# Mutating a minibinder against a DUF4325 domain-containing protein

The target is a DUF4325 domain-containing protein from Eubacteriales, possibly a single domain of the full protein.

Target sequence: MHDVKVYLEFDKMITSLAGNRLGREVYKKQIADKMTDKGVLAILPEYIEDIASSFYEGIFAELKEKYGTERAHELLSIYTNNEYINNKMNDIRETYGV

Starting binder sequence: QSLEEIIQEIFEGLEDALEYIYLQLVRFLKENGGTKKQFKAAGKAYEAMRKRLKKMKKELLAAASQ

Backbone model:
């Protein structure tokens, strides 16, 4: 179980999250300061309808660089009720080894 | 600079360009009343092209190691 919940916010009311740089910035500005050894559950706003592989790679990049892929996914989980996004995140992990 | 480093730099630029095109398409759809179907199609196309780009990079790096 993750110790901390973080409700992600975006500067614009966007529906599709994309960009490695955006992913890295979201981690750095909204998640990193709250990270613990029990990890963070990051909550996507419900207006988000899609997440691109570049964004997914970006938001995990610093954790992956520091702790490796397996530990990174133990430390950070992205939560949404959107089944399309959940399936896509699984596909991204399988396809890109993130 | 090695051939491998040159290949990696080129493909980094290609991925950036592909993502830029995708983000411009998403912006266009948002500004012009794009449907959820159109946003989904754009994302699907981006992912397919990105996957192909990474495969090409992998093949060129393998060839360069010979």
């Amino acid at each position: 179980m993750h110790d901390v919940k973080v409700y992600l916010e975006f500067d614009k009311m966007i529906t599709s999250l994309a960009g490695n740089r955006l992913g890295r910035e979201v981690y750095k500005k909204q998640i990193a300061d709250k990270m613990t050894d029990k990890g963070v559950l990051a909550i996507l706003p419900e207006y988000i309808e899609d997440i691109a592989s570049s964004f997914y790679e970006g938001i995990f990049a610093e954790l992956k660089e520091k702790y490796g892929t397996e530990r990174a996914h133990e430390l950070l989980s992205i939560y949404t009720n959107n089944e399309y996004i959940n399936n896509k995140m699984n596909d991204i992990r399988e396809t890109y080894g993130v | 600079q090695s051939l491998e480093e040159i290949i990696q730099e080129i493909f980094e630029g290609l991925e950036d360009a592909l993502e830029y095109i995708y983000l411009q398409l998403v912006r266009f759809l948002k500004e012009n009343g794009g449907t959820k179907k159109q946003f989904k199609a754009a994302g699907k196309a981006y992912e397919a092209m990105r996957k192909r780009l990474k495969k090409m990079k992998k093949e060129l790096l393998a060839a360069a190691s010979q």

The site on the target centers on two loops, Lys12 to Gly19 and Glu49 to Ala52. Nearby target helices contribute Asn20, Arg21, Leu22, Ser53, Ser54, Glu57 and Lys88. The binder has 66 residues and meets this surface with two helices.

All structures and binding outcomes described here come from computational prediction, and none has been measured experimentally. Each variant is built from, and compared with, the best design so far, called the incumbent. Mutations are always in the binder, and they carry forward only when a variant becomes the incumbent.

## 1. F39L+K40D+K51E

With F39L+K40D+K51E, predicted affinity decreases sharply, and the starting design remains the incumbent. On binder helix 2, Phe39 grazes target Ser16, Lys40 rests against target Tyr84, and Lys51 lies against target Thr95. The variant cannot be placed reliably on the target. Turning two positive charges negative may upset the electrostatics, but no single mutation is isolated.

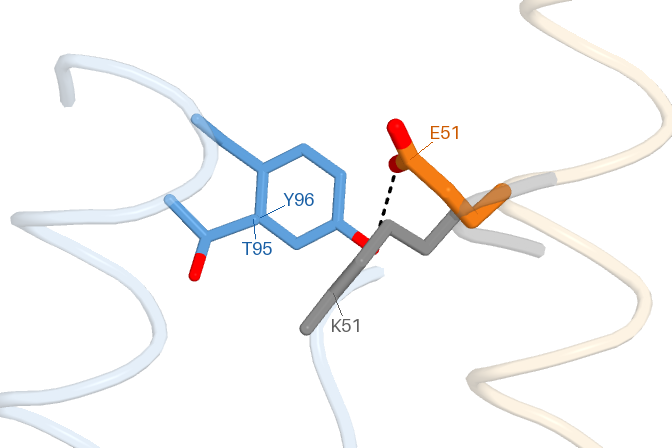
K51E near target Thr95 and Tyr96, with the old side chain in gray, the new one in orange and target residues in blue. Throughout, dashed lines are the polar contacts of just the one model drawn; the text goes by what most predictions agree on, which may be fewer bonds.

## 2. I21A+L23Y

I21A+L23Y is far superior by the score and becomes the incumbent. Both positions are on helix 1, and position 21 has no lasting target contact before or after. Binder Leu23 simply leans on target Ala18, whereas Tyr23 keeps that packing and adds a hydrogen bond to the same residue's backbone. Binder Tyr22 also gains packing and a hydrogen bond with target Ser16, and binder Lys54 gains a salt bridge to target Glu57.

Tyrosine suits such a loop because its ring can cover a small side chain while its hydroxyl reaches the backbone. L23Y is thus the likelier contributor, though an indirect effect of I21A cannot be excluded.

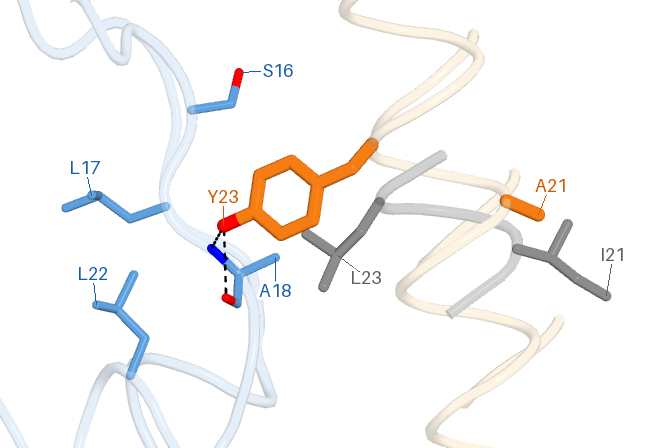
L23Y and I21A, with target Ser16, Leu17, Ala18 and Leu22.

## 3. K30W+Y46Q

The predicted effect of K30W+Y46Q is strongly negative. In the incumbent, Lys30 on helix 1 hydrogen-bonds to the backbone of target Met13, while Tyr46 on helix 2 covers target Ala52 and hydrogen-bonds to target Ser54. No dependable complex emerges for the variant. Tryptophan is bulkier and stiffer than lysine, and glutamine has no ring, so either could be responsible.

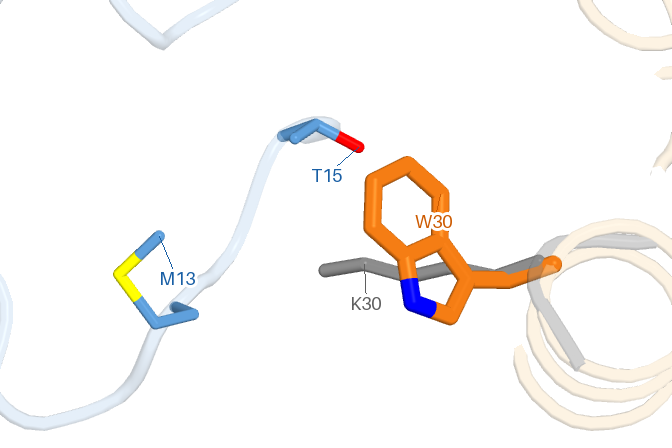
K30W overlaid on the earlier design's pose, beside target Met13 and Thr15.

## 4. Y23I+K40W

Y23I+K40W is inferior by the score. Binder Ile23 only brushes target Ala18 and lacks the tyrosine's hydrogen bond. Binder Trp40 keeps the contact with target Tyr84, adds packing against target Asp50 and bonds to the backbone of target Glu49.

Elsewhere, binder Glu19 and Val26 gain contacts, while binder Tyr22 loses target Ser16 and binder Lys54 loses its salt bridge. Losing Tyr23 plausibly outweighs the gains, a reminder that new contacts need not add up to a better design.

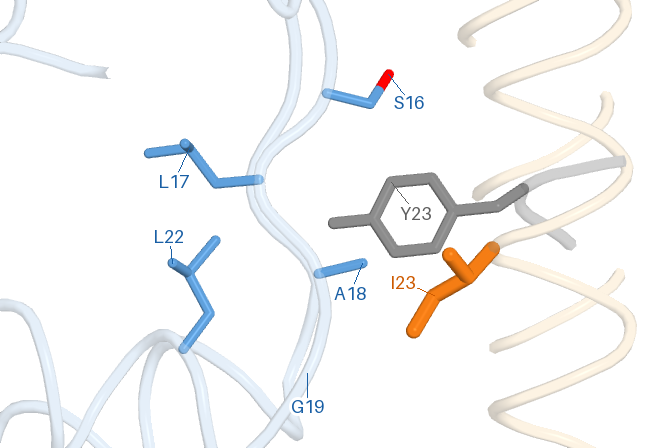
Y23I beside target Ser16, Leu17, Ala18, Gly19 and Leu22.

## 5. Y46H

Y46H alone causes a large decrease in predicted affinity. Binder Tyr46 engages target Ala52 and Ser54, but with histidine the binder finds no convincing position. Histidine is also aromatic and can hydrogen-bond, so this spot probably depends on tyrosine's larger ring and longer reach.

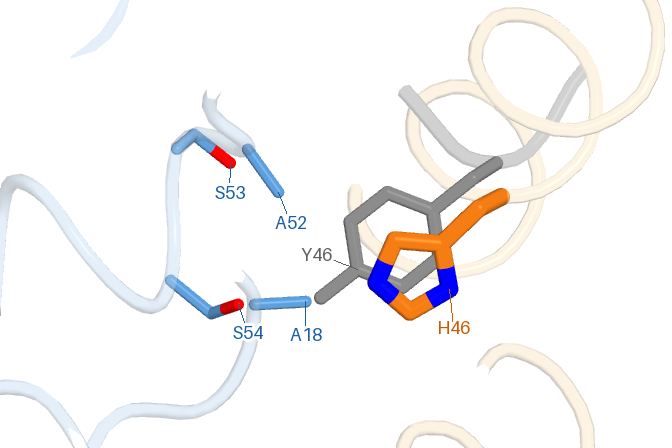
Y46H among target Ala18, Ala52, Ser53 and Ser54.

## 6. Y23W+K54S

For Y23W+K54S, the predicted effect is heavily negative, and the bound arrangement becomes uncertain. Tryptophan keeps a ring at binder position 23 but has no hydroxyl to offer the backbone of target Ala18. Serine, short and neutral, cannot reproduce binder Lys54's salt bridge to target Glu57 and is unlikely to reach target Tyr96 as the lysine does. Both losses may count.

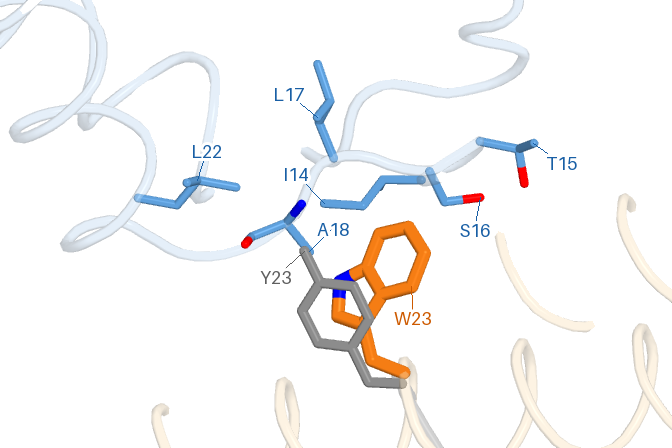
Y23W overlaid on the earlier design's pose, with target Ile14 through Ala18 and Leu22.

## 7. K40R+Y46P

By the score, K40R+Y46P is far inferior, and it yields no reliable complex. Arginine preserves the charge of binder Lys40, which lies against target Tyr84. Proline is the stronger suspect, since it removes the side chain that meets target Ala52 and Ser54 and also tends to break helices.

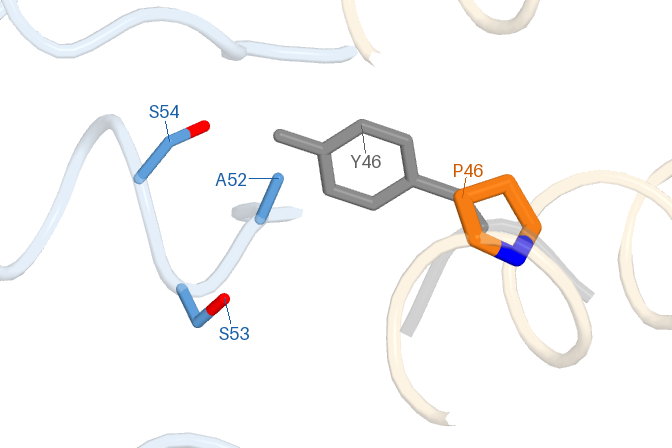
Y46P superimposed on the earlier design's pose, near target Ala52, Ser53 and Ser54.

## 8. D16Q+Y23N+E47D

Predicted affinity decreases steeply with D16Q+Y23N+E47D. In the incumbent, Asp16 skims target Arg21 and Tyr23 bonds to target Ala18. Binder Glu47, on helix 2, hydrogen-bonds to the side chain and backbone of target Ser53 and forms a salt bridge with target Lys88.

The variant's contacts cannot be assigned with confidence. Aspartate keeps glutamate's charge but is one carbon shorter, which may put those partners out of reach. Losing the Tyr23 ring is another plausible cause.

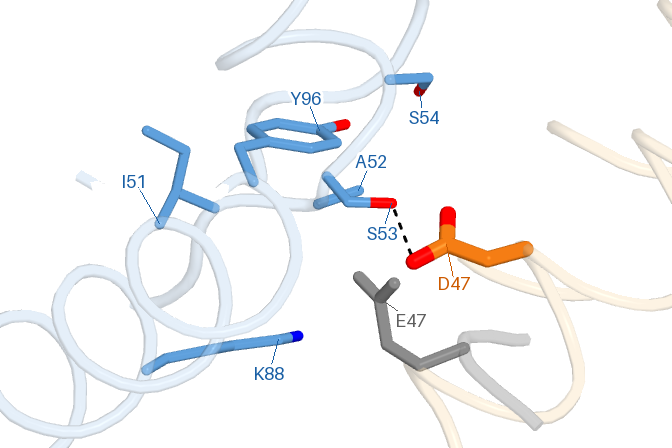
E47D with target Ile51 through Ser54, Lys88 and Tyr96.

## 9. E47V

On its own, E47V has a strongly negative predicted effect and leaves the binder's placement unresolved. Valine's side chain can neither hydrogen-bond to target Ser53 nor pair with target Lys88, and its branching is less favorable in a helix. This suggests that binder Glu47 is valuable for its reach, its charge or both.

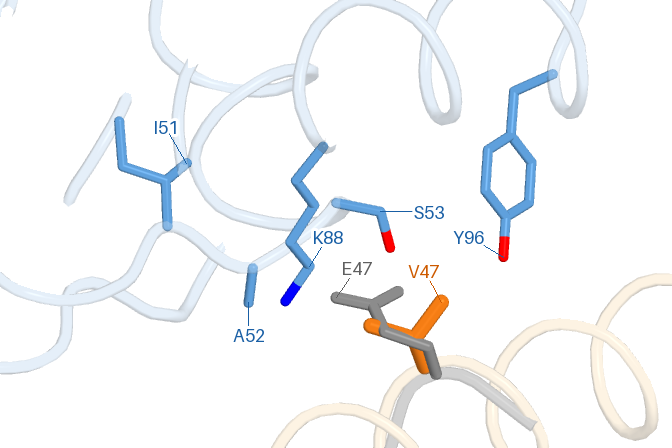
E47V overlaid on the earlier design's pose, with target Ile51 through Ser53, Lys88 and Tyr96.

## 10. E47K+R50K+K51Q

E47K+R50K+K51Q proves far inferior by the score. The incumbent's Arg50 hydrogen-bonds to target Ser53, lies against target Ser54 and pairs with target Glu57, while its Lys51 lightly touches target Thr95 and Tyr96. The variant sits differently, with none of the mutated residues in steady contact. Reversing the charge of binder Glu47 next to target Lys88 could cause repulsion, although the other mutations may contribute.

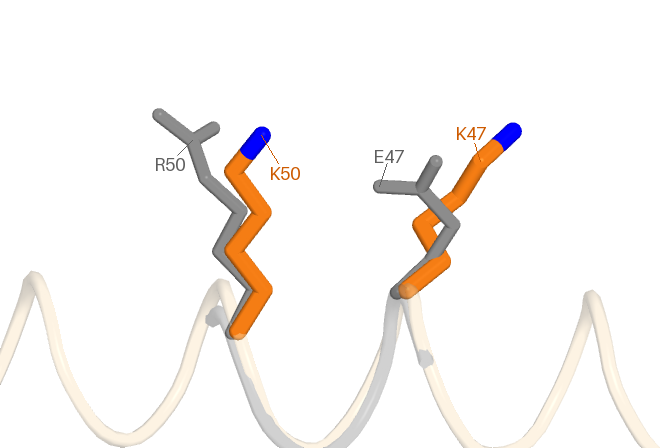
E47K and R50K, with the old binder overlaid on the new pose and no target residue near enough to draw.

## 11. Y46S+R50V

Y46S+R50V greatly decreases predicted affinity, and no trustworthy pose results. Binder Tyr46 and Arg50 together span target Ala52, Ser53, Ser54 and Glu57. Serine retains a hydroxyl but is probably too short to use it here, and valine lacks arginine's length and polarity.

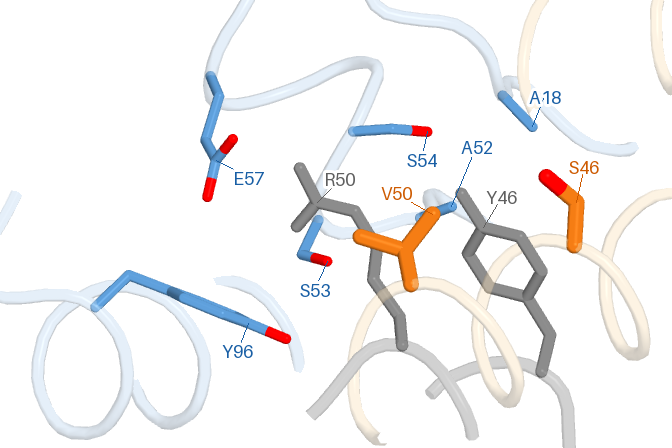
R50V and Y46S facing target Ala18, Ala52 through Ser54, Glu57 and Tyr96.

## 12. E19D+Y46N+K54M

The predicted effect of E19D+Y46N+K54M is large and negative. Binder Asp19 keeps Glu19's packing against target Gly19 and adds a hydrogen bond to target Ser54. However, binder Asn46 hardly reaches target Ala52 and loses the tyrosine's bond to target Ser54. Binder Met54 stays against target Tyr96 but gives up the salt bridge, and binder Tyr22 loses its bond to target Ser16. Given the Y46H result, shrinking position 46 likely explains part of the decline.

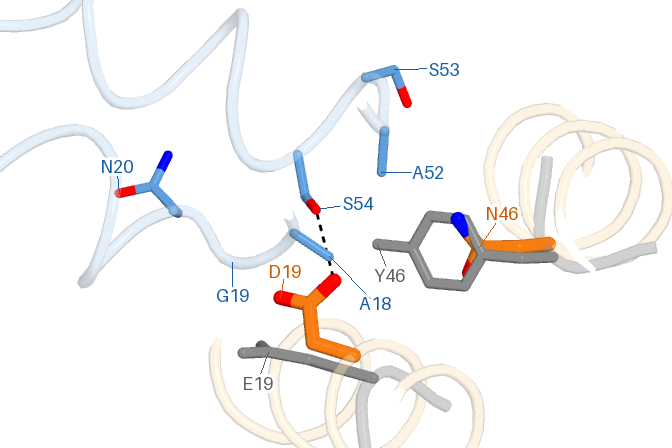
E19D and Y46N with target Ala18 through Asn20 and Ala52 through Ser54.

## 13. E19V+Y22L+E47N

E19V+Y22L+E47N is much inferior by the score, with no well-defined complex. In the incumbent, Glu19 meets target Gly19, Tyr22 meets target Ser16 and Ala18, and Glu47 meets target Ser53 and Lys88. All three replacements are shorter and uncharged. Losing Glu47 may be enough, as E47V suggests, but the effects cannot be separated.

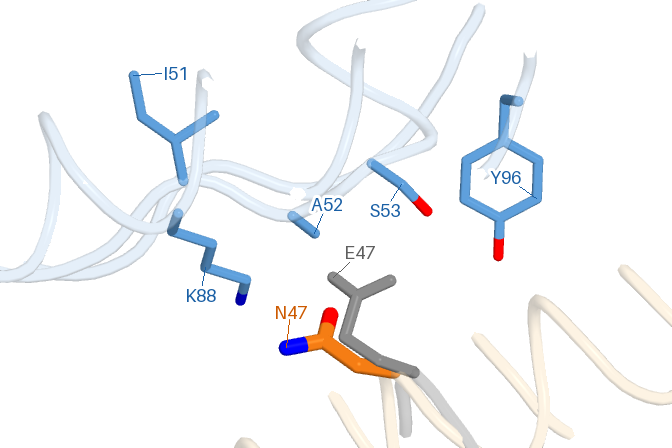
E47N superimposed on the earlier design's pose, near target Ile51 through Ser53, Lys88 and Tyr96.

## 14. G43F

With G43F, predicted affinity increases, and this variant becomes the incumbent. Gly43, on binder helix 2, makes only glancing contact with target Asp50 and Lys88. Phe43 packs against target Ser16, Asp50, Ile51 and Ala52, apparently filling vacant space between the two loops.

The interface adjusts around it. Binder Glu19 gains hydrogen bonds to the backbone of target Asn20 and Arg21, while binder Tyr22 and Lys30 give up contacts with target Ser16 and Met13, respectively. Because the mutation comes alone, the net gain belongs to it.

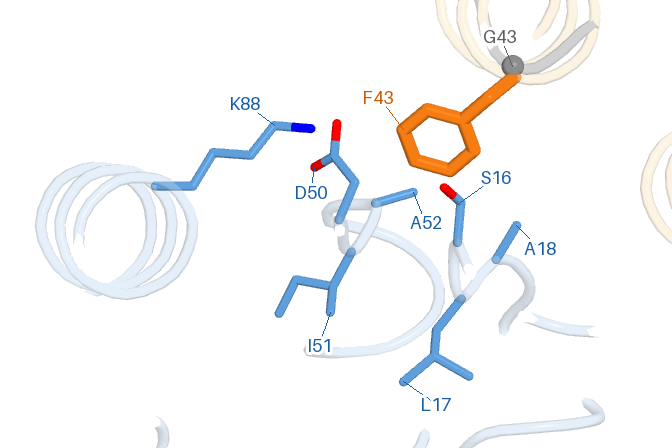
G43F, with the old binder overlaid on the new pose, among target Ser16 through Ala18, Asp50 through Ala52 and Lys88.

## 15. Y23L+T35S+K51E

Y23L+T35S+K51E brings a large decrease in predicted affinity. Binder Tyr23 by now lies against target Ile14, Ala18 and Leu22 and retains its backbone hydrogen bond, whereas Leu23 holds no stable contact. Binder position 35, in a loop, stays out of contact, and binder Glu51 merely grazes target Ser53 where the lysine has no steady partner. Other helix 1 contacts rearrange. Losing the tyrosine is the likeliest cause, in agreement with variants 2 and 4.

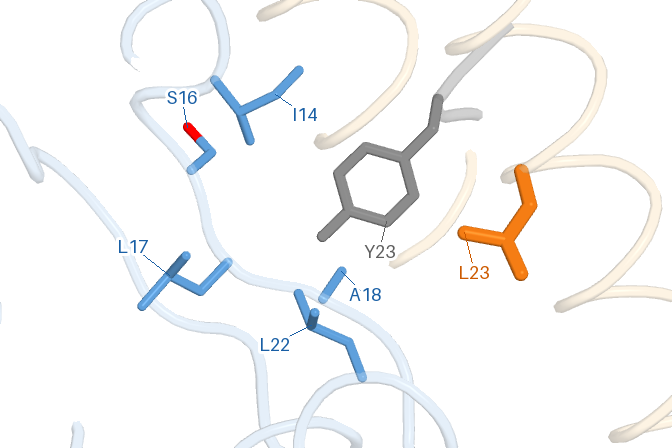
Y23L beside target Ile14, Ser16, Leu17, Ala18 and Leu22.

## 16. E15N+F39L+R50Y

The predicted effect of E15N+F39L+R50Y is positive, and all three mutations pass into the new incumbent. Binder Tyr50 gives up arginine's salt bridge to target Glu57 and its bond to target Ser53. It instead hydrogen-bonds to target Asn20 and Glu57 and packs against target Ser54 and Glu57. Binder Asn15 just reaches target Asn20, binder position 39 has no steady contact either way, and binder Lys30 regains its bond to target Met13.

The contacts point to R50Y, though it is not tested alone. A long, neutral hydrogen-bonding side chain can apparently stand in for a charged one here.

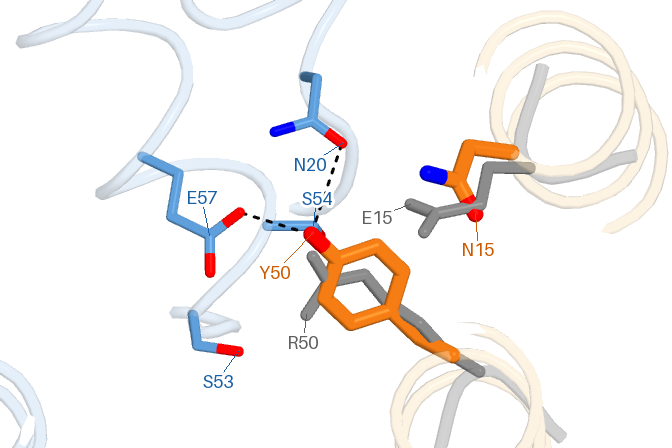
R50Y and E15N with target Asn20, Ser53, Ser54 and Glu57.

## 17. E12H+D16E+F43L

E12H+D16E+F43L comes out far inferior by the score. Binder Leu43 still touches target Ser16 and Asp50 but loses target Ile51 and Ala52, suggesting that it underfills the space. Binder Glu16 rests on target Arg21 without Asp16's salt bridge, and binder position 12 remains out of contact. Despite some gains elsewhere, binder Glu47 also loses its pairing with target Lys88. Both packing and charge interactions may contribute to the decline.

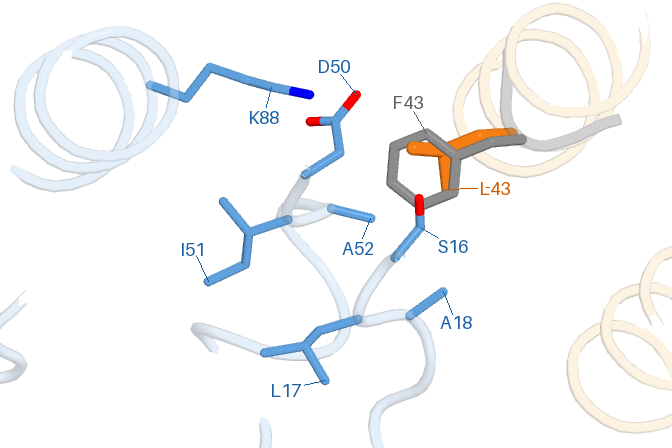
F43L among target Ser16 through Ala18, Asp50 through Ala52 and Lys88.

## 18. Y22N

Predicted affinity decreases greatly with Y22N, and the binder can no longer be positioned with confidence. In the incumbent, Tyr22 just packs against target Ala18, a modest contact that does not fully explain so large an effect. The ring may also support neighboring side chains, or asparagine may weaken helix 1.

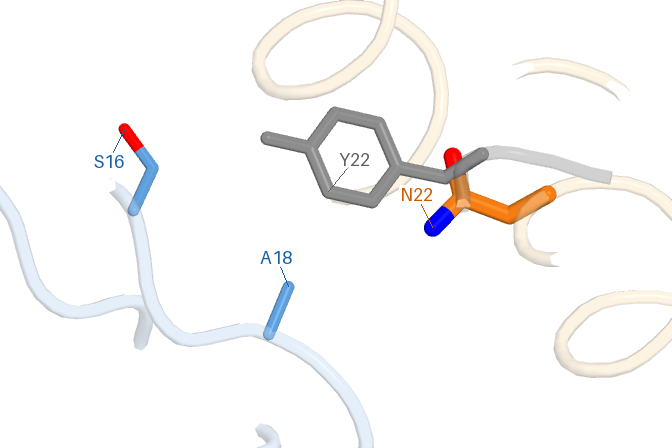
Y22N next to target Ser16 and Ala18.

## The resulting design

The best design is variant 16, which carries E15N+I21A+L23Y+F39L+G43F+R50Y. It is far superior to the start by the score, and its interface is predicted with confidence.

Final binder sequence: QSLEEIIQEIFEGLNDALEYAYYQLVRFLKENGGTKKQLKAAFKAYEAMYKRLKKMKKELLAAASQ

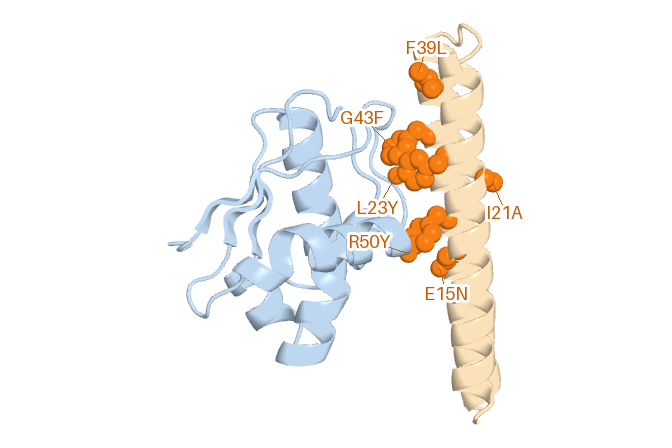
The whole final complex, with the target in pale blue, the binder in pale orange and side chains that differ from the start as orange spheres.

## What this target wants from a binder

The predictions favor aromatic rings laid over the target's small residues, often with a hydroxyl placed to hydrogen-bond. On binder helix 1, Tyr22 and Tyr23 cover target Ala18, and Tyr23 also bonds to its backbone. On helix 2, Phe43 spans the two target loops, while Tyr46 covers target Ala18 and Ala52 and bonds to target Gly19 and Ser54. Binder Tyr50 links target Asn20 and Glu57. Single mutations support the choices at 22, 43 and 46, whereas those at 23 and 50 rest on combined changes.

Around these rings, the predictions favor complementary polar groups, most clearly binder Glu47 opposite target Lys88. The final model also pairs binder Asp16 with target Arg21, binder Lys54 with target Glu57, and binder Glu19 and Lys30 with the target backbone, though none of these four is tested alone.

The changes to avoid are shrinking the aromatic side chains, removing the glutamate at binder position 47, and assuming that a similar residue will serve, as with histidine for Tyr46. In these predictions, a side chain's length and shape appear to matter as much as its chemical class.